Antibody variants against a DUF2158 domain-containing protein

The target is a DUF2158 domain-containing protein from Gammaproteobacteria: MILDRKPIYQIGDIVKLNSGGPEMVIFKATSPAKRPFDFTGNYQCQWFAGQKLESAKFAEASLTLISRKID

The starting antibody Fv, with VH and VL each numbered sequentially: VH: EVQLVQSGAEVKKPGSSVKVSCKASGGNFRKLVISWVRQAPGQGLEWMGGIVPKYSTTNYAQKFQGRVTITADESTSTAYMELSSLRSEDTAVYYCARNLLNEFGEVIWGQGTLVTVSS VL: NFMLTQPHSVSESPGKTVTISCTRSSGSIGTYHVYWYQQRPGSAPTTVIYRYSRRPSGVPDRFSGSIDSSSNSASLTISGLKTEDEADYYCQSTGGNLISLVFGGGTKLTVL

This is the structural model for those sequences.
């Protein structure tokens, strides 16, 4: 069920899982396929493991903000 | 002031390889994503691949997978693109471009390198 | 895995306003950042818009960018057209990761 849910993170934010692990970038907020502007509560995050560029989806509640570029 | 300066024009025979350099100045090379984009005469821009020098992570467009190799040398702040098994249709201007990793900001372009493949 | 479609050419008179569209074939235009590049004949491209609507230093405010969710497109709008605006214009989106790029086919702007 998606209630009027607004993302707290922005594309480009550097985040980390609450459980630890690498710093990751918010690559996109995810949406339902049929409602592309709705926020599901998850983010596609990307990070580097050695030379490998990894990507995974994480729930907003599982993330901690590390840094944000201020315009 | 960040600038990208590319190596000079080249004339190559079919079946050979070309290696174009792209020297970044005025910034932190490790903070970059460097992209390689080509433009055949009268045509649009075509992404070939890119590299994140800090991690040596590469990604290639499927069309060029197996023929293109992109590398970076942090000690000289220089990225390279090598294209092998050249054909006449590889005649193009080859550009490097850069953005700051994770910032999604302004893209800075090199001046371009003309590679002519002729028999 | 998506394409960006631009009109092949557009034209308009000096002093008028032109809009160049960039339509995304699948997935939402609003999901990824969109860039616009100007390329004059014989020259390298230069950035005129990043992050949908931001202008680099030195780009006049008559250049503006926008998105439209109903048509799934981004737009570059140039008001107060000048003859020096005659160039090719490309939209570009990030692809599926931090490194990959997707370019539109380009639009030739003629200022009559």
């Amino acid at each position: 069920m998606i209630l009027d849910r607004k993302p707290i993170y922005q594309i480009g934010d550097i985040v980390k899982l609450n459980s630890g692990g690498p710093e990751m970038v918010i690559f996109k907020a995810t949406s339902p396929a049929k409602r592309p502007f709705d926020f599901t509560g998850n983010y596609q995050c990307q990070w580097f493991a050695g030379q490998k560029l990894e990507s995974a989806k994480f729930a907003e509640a599982s993330l901690t903000l590390i840094s944000r570029k201020i315009d | 002031e960040v600038q990208l300066v590319q190596s000079g024009a080249e004339v190559k025979k079919p079946g050979s390889s070309v290696k174009v350099s792209c020297k970044a100045s005025g910034g932190n090379f490790r903070k970059l994503v460097i992209s390689w984009v080509r433009q055949a005469p009268g045509q649009g821009l075509e992404w070939m691949g890119g590299i994140v020098p800090k991690y040596s992570t590469t990604n290639y467009a499927q069309k060029f997978q197996g023929r293109v190799t992109i590398t970076a040398d942090e000690s000289t702040s220089t990225a390279y693109m090598e294209l092998s098994s050249l054909r006449s249709e590889d005649t193009a201007v080859y550009y490097c471009a850069r953005n700051l990793l994770n910032e999604f900001g302004e893209v800075i372009w090199g001046q371009g390198t003309l590679v002519t493949v002729s028999s | 895995n998506f394409m960006l479609t631009q009109p092949h050419s557009v034209s308009e008179s000096p002093g008028k306003t032109v809009t160049i569209s960039c339509t995304r074939s699948s997935g939402s235009i609003g999901t990824y950042h969109v860039y616009w590049y100007q390329q004059r004949p014989g020259s390298a491209p230069t950035t005129v818009i990043y992050r949908y609507s931001r202008r680099p230093s030195g780009v006049p405010d008559r250049f503006s960018g926008s998105i439209d969710s109903s048509s799934n497109s981004a737009s570059l709008t140039i008001s107060g057209l000048k003859t020096e605006d005659e160039a090719d214009y490309y939209c570009q989106s990030t692809g599926g990761n931090l490194i990959s790029l997707v370019f539109g086919g380009g639009t030739k702007l003629t200022v009559l």

Every structure and binding outcome here comes from computation rather than experiment.

Trial 1. Does phenylalanine in place of both VH Asn102 and VL Leu98 reduce affinity for the target?

Prediction: No, it leaves it about as it is, and the starting design remains the running best. In CDR-H3, Phe102 keeps the asparagine's contacts with target Ile14 and Val25 and also reaches Phe48. In CDR-L3, Phe98 loses target Val25 but retains Phe27, Phe48, Leu53 and a backbone hydrogen bond to Gln46. The larger side chains rearrange the packing without a net gain.

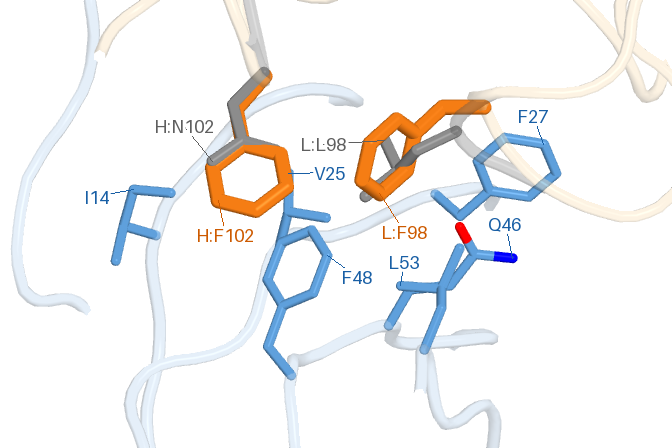
Phenylalanine in place of VH Asn102 and VL Leu98, with old side chains gray, new ones orange, and target Ile14, Val25, Phe27, Gln46, Phe48 and Leu53 blue. These views use one predicted model apiece and draw its polar contacts as dashes; the text goes by what most predictions agree on, which may be fewer bonds.

Trial 2. What happens to affinity with aspartate in place of VL Tyr32 and serine in place of VL Arg51?

Prediction: Affinity falls sharply. Tyr32 in CDR-L1 lies against target Phe27 and Lys28, while Arg51 in CDR-L2 forms a salt bridge with target Asp71. The variant cannot be placed reliably on the target. Lost packing, lost charge pairing or both may be responsible.

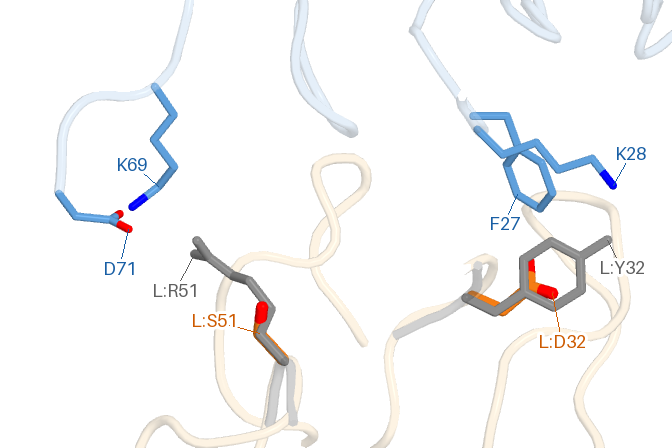
Aspartate in place of VL Tyr32 and serine in place of VL Arg51, overlaid on the earlier pose beside target Phe27, Lys28, Lys69 and Asp71.

Trial 3. May I ask whether lysine in place of VH Tyr55, with valine in place of VH Glu103, is bad news for binding?

Prediction: Yes, very bad news. In the running best, Tyr55 in CDR-H2 meets target Phe48, and Glu103 in CDR-H3 meets target Lys69. The mutations remove an aromatic partner for the first and an opposite charge for the second. No dependable binding geometry emerges, and either change could be at fault.

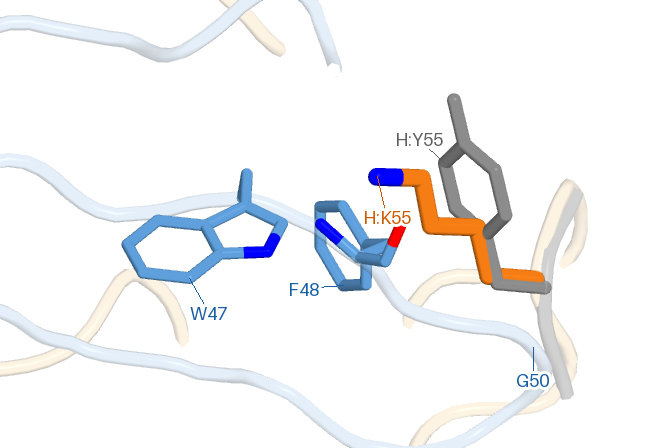
Lysine in place of VH Tyr55, overlaid on the earlier pose beside target Trp47, Phe48 and Gly50.

Trial 4. Does phenylalanine in place of VL Leu98, on its own, make this a better binder?

Prediction: No, a worse one. The leucine sits among target Val25, Phe27, Gln46, Phe48 and Leu53, where a rigid ring may fit less well, though the variant's placement is uncertain. Since the pair in trial 1 comes out level, VH Phe102 seems to compensate there.

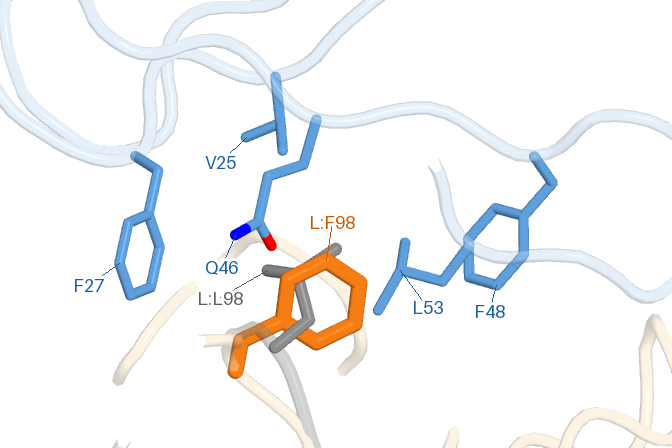
Phenylalanine in place of VL Leu98, with target Val25, Phe27, Gln46, Phe48 and Leu53.

Trial 5. If we put isoleucine in place of VH Val52 and valine in place of VH Thr57, do we lose affinity?

Prediction: Yes, affinity falls a long way. Both original CDR-H2 residues touch target Phe48, and Thr57 also hydrogen-bonds to the backbone of target Gln51. Isoleucine adds bulk and valine lacks threonine's hydroxyl, so crowding or a lost hydrogen bond is plausible. There is no trustworthy model of the variant complex to decide between them.

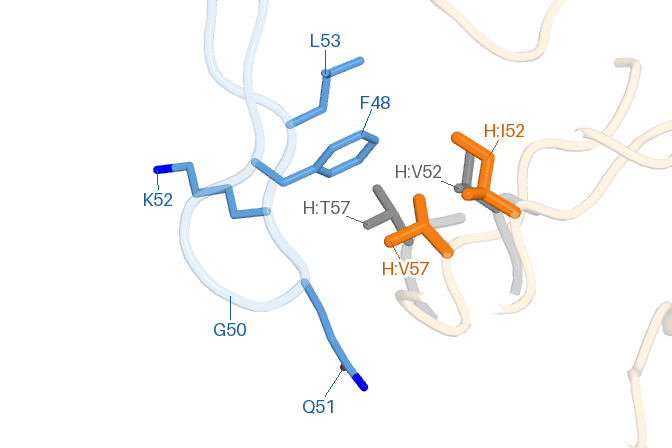
Isoleucine in place of VH Val52 and valine in place of VH Thr57, with target Phe48, Gly50, Gln51, Lys52 and Leu53.

Trial 6. Does leucine in place of VL Tyr32 reduce affinity?

Prediction: No, it raises it, and this becomes the running best. Leucine touches target Phe27 and Lys28, as tyrosine does, while contact with target Phe37 passes from VL Ser28 to VL Ile67. A smaller nonpolar side chain may settle more comfortably against the ring of target Phe27.

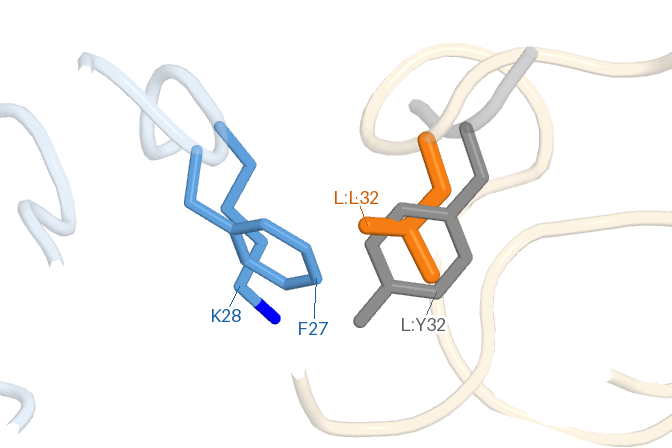
Leucine in place of VL Tyr32, with target Phe27 and Lys28.

Trial 7. What happens to affinity when aspartate is introduced in place of VL Gly96?

Prediction: Affinity rises, and the mutation is carried forward. With either residue, this CDR-L3 position hydrogen-bonds through its backbone to target Gln46. The aspartate gains no partner and VL Ile67 leaves target Phe37, so the contacts do not explain the improvement.

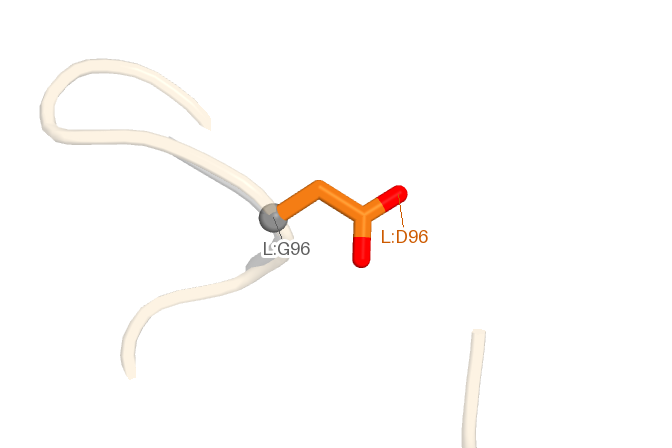
Aspartate in place of VL Gly96, with no target residue near enough to draw.

Trial 8. Is aspartate in place of VL Thr31, together with tyrosine in place of VL Thr94, bad news for binding?

Prediction: No, it is good news, and both join the running best. Position 31 in CDR-L1 still touches target Lys28, and position 94 in CDR-L3 still touches target Phe27. Elsewhere, VL Arg54 gains packing against target Asp71, while VL Leu98 gives up packing against target Val25, Gln46 and Phe48. An acid near a lysine and a ring near a phenylalanine could each help, but neither is tested alone.

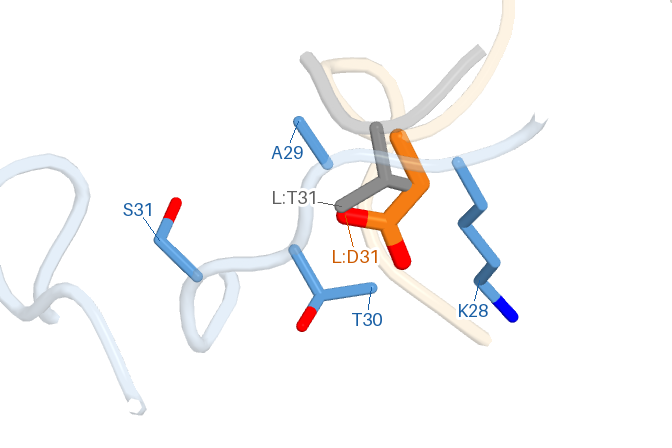
Aspartate in place of VL Thr31, with target Lys28, Ala29, Thr30 and Ser31.

Trial 9. Does alanine in place of VH Tyr55 make this a better binder?

Prediction: No, a far worse one. Alanine still reaches target Phe48, but a methyl group offers much less surface than a ring. Merely touching that phenylalanine appears not to be enough.

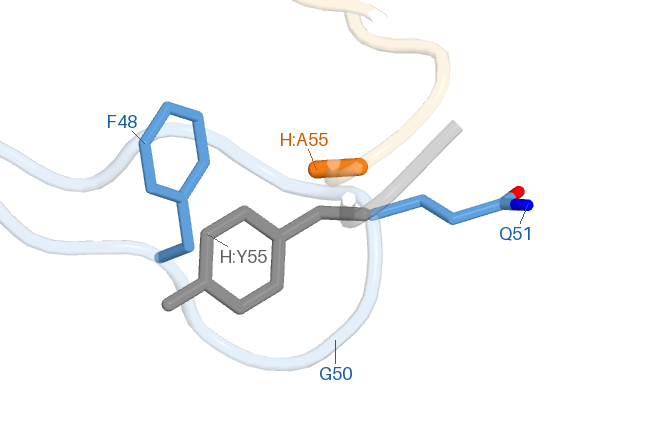
Alanine in place of VH Tyr55, with target Phe48, Gly50 and Gln51.

Trial 10. If we put isoleucine in place of VL Arg51, do we lose affinity?

Prediction: Yes, a great deal. Arginine pairs with target Asp71, whereas isoleucine finds no lasting partner. The salt bridges from VL Arg54 to target Asp71 and from VH Glu103 to target Lys69 also vanish, suggesting that Arg51 supports a wider network of charges.

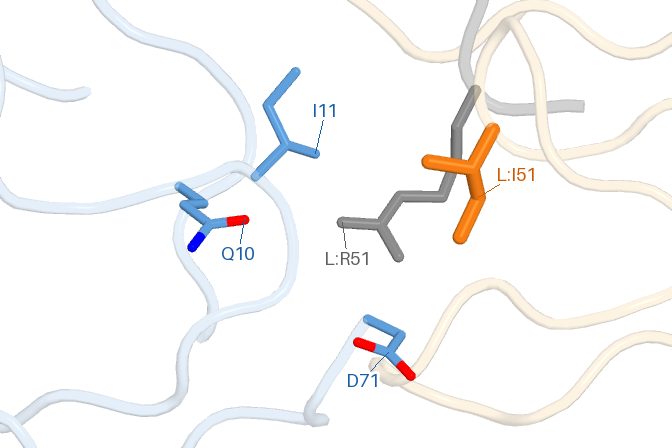
Isoleucine in place of VL Arg51, with target Gln10, Ile11 and Asp71.

Trial 11. Does phenylalanine in place of VH Glu103, with glutamate in place of VL Asp31, reduce affinity?

Prediction: Yes, it reduces it. VL Glu31 gains a salt bridge to target Lys28, while VH Phe103 trades the bridge to target Lys69 for contact with Ile11, Val25 and Phe27. Its neighbours shift too: VH Asn102 moves from target Ile14 and Val25 to Gly12, and VH Phe104 from target Ile11 to Lys69. This CDR-H3 rearrangement may outweigh the gains, though the two mutations cannot be judged separately.

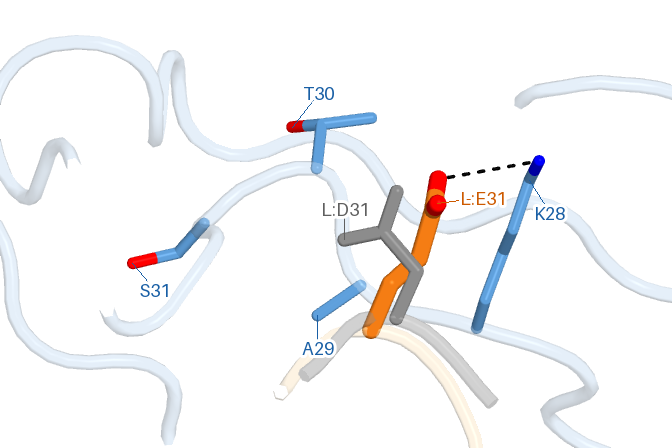
Glutamate in place of VL Asp31, with target Lys28, Ala29, Thr30 and Ser31.

Trial 12. What happens to affinity with arginine in place of VH Tyr55?

Prediction: Affinity falls steeply. Arginine keeps contact with target Phe48 and adds a hydrogen bond to the backbone of Gly50, but packing is lost between VH Ser56 and target Gln51, and between VL Arg54 and target Asp71. A flexible, charged chain seems a poor substitute for the ring, even with the added bond.

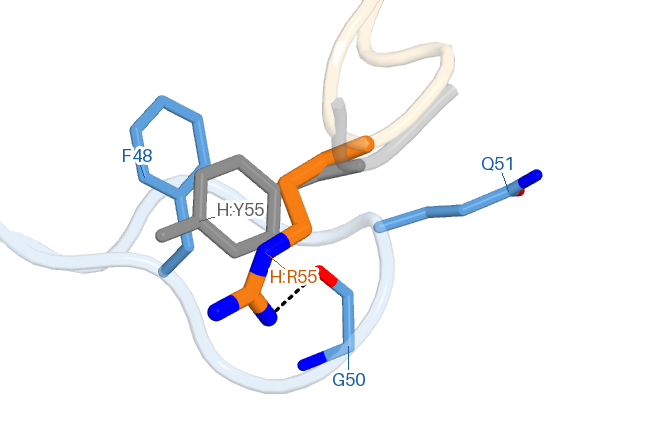
Arginine in place of VH Tyr55, with target Phe48, Gly50 and Gln51.

Trial 13. May I ask whether glutamine in place of VH Tyr55 is bad news for binding?

Prediction: Yes, very bad news. The variant has no convincing position on the target, so its contacts are unknown. A polar amide probably cannot replace the broad face that tyrosine offers target Phe48.

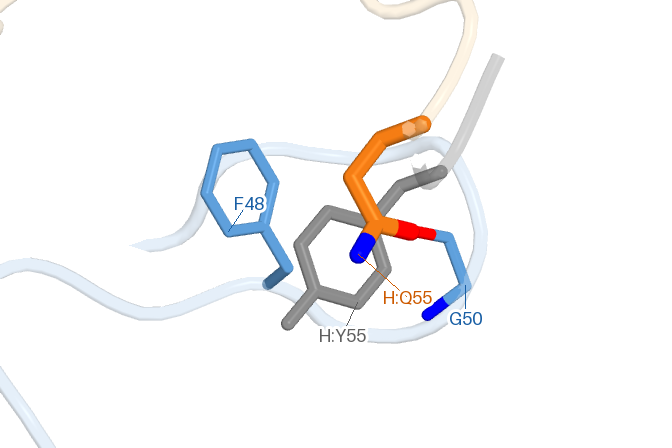
Glutamine in place of VH Tyr55, with target Phe48 and Gly50.

Trial 14. Does isoleucine in place of VH Tyr55 make this a better binder?

Prediction: No, a much worse one. Again the complex cannot be modelled reliably. Because isoleucine is nonpolar, the result suggests that tyrosine suits target Phe48 through its size or aromatic shape, beyond simple hydrophobicity.

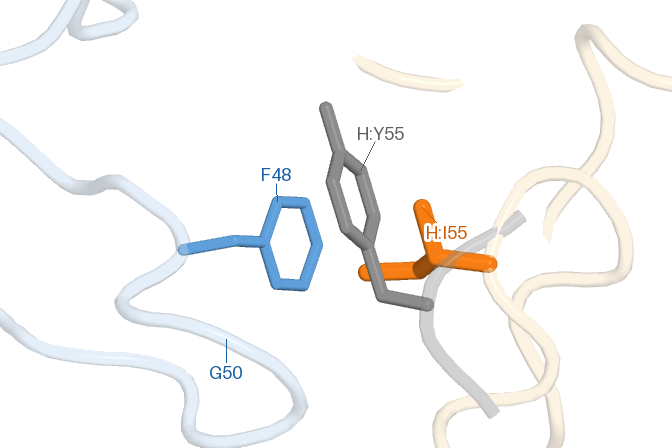
Isoleucine in place of VH Tyr55, with target Phe48 and Gly50.

Trial 15. If we put serine in place of VL Arg51 and tyrosine in place of VL Arg54, do we lose affinity?

Prediction: Yes, affinity falls heavily. Both CDR-L2 arginines form salt bridges with target Asp71, and neither replacement stays in contact with the target. This agrees with trial 10: the acidic end of the target appears to favor positive partners.

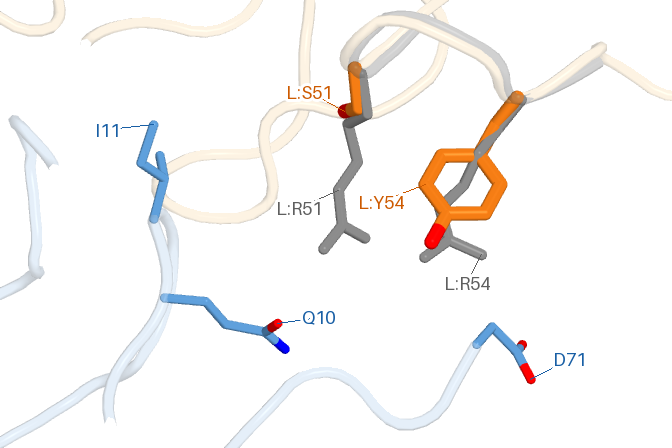
Serine in place of VL Arg51 and tyrosine in place of VL Arg54, with target Gln10, Ile11 and Asp71.

Trial 16. Does leucine in place of VL His33 reduce affinity?

Prediction: No, it leaves it about the same, and the mutation is not kept. Either side chain at this CDR-L1 position rests against target Ile11. VL Ser28 gains a hydrogen bond to the backbone of target Pro36, while VL Arg51 loses its bridge to target Asp71. These changes may cancel, or Arg51 may matter for more than that one bridge.

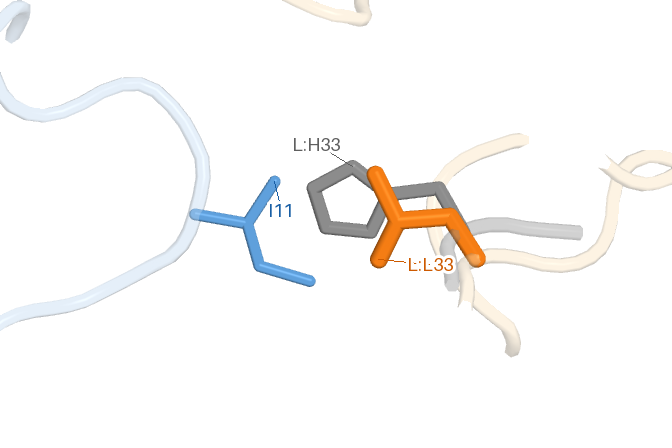
Leucine in place of VL His33, with target Ile11.

The best design overall comes from trial 8: VH: EVQLVQSGAEVKKPGSSVKVSCKASGGNFRKLVISWVRQAPGQGLEWMGGIVPKYSTTNYAQKFQGRVTITADESTSTAYMELSSLRSEDTAVYYCARNLLNEFGEVIWGQGTLVTVSS VL: NFMLTQPHSVSESPGKTVTISCTRSSGSIGDLHVYWYQQRPGSAPTTVIYRYSRRPSGVPDRFSGSIDSSSNSASLTISGLKTEDEADYYCQSYGDNLISLVFGGGTKLTVL

Its mutations all lie in VL: aspartate in place of Thr31, leucine in place of Tyr32, tyrosine in place of Thr94 and aspartate in place of Gly96. It is predicted to bind far better than the start, with moderate confidence in the modelled interface.

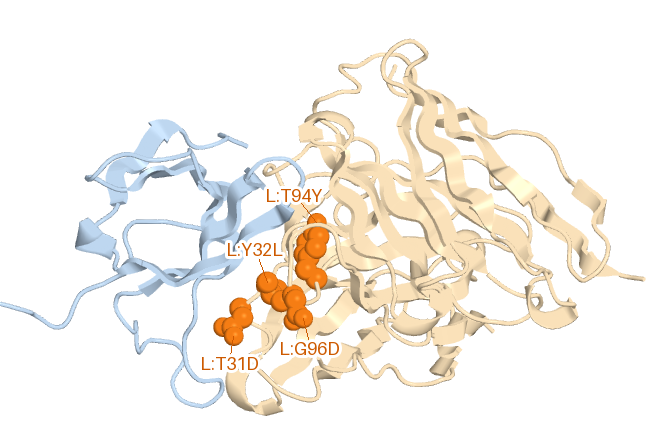
The whole final complex, with the target pale blue, the binder pale orange and the side chains that differ from the start as orange spheres.

What does this target want from a binder?

The predictions favor tyrosine at VH 55 against target Phe48, supported by VH Val52 and Thr57, the latter hydrogen-bonded to the target backbone. They also favor complementary charges, with VL Arg51 and Arg54 facing target Asp71 and probably VH Glu103 facing target Lys69. Around target Phe27 and Lys28, they prefer leucine at VL 32 and 98, and VL Asp31 and Tyr94 as a pair. Aspartate is preferred to glycine at VL 96, for reasons the contacts leave open.

They argue against small, aliphatic, amide or positively charged replacements for VH Tyr55, although other aromatic residues are untested. They also discourage removing the CDR-L2 arginines, changing VH Val52 and Thr57 together to isoleucine and valine, and putting phenylalanine at VL 98 on its own.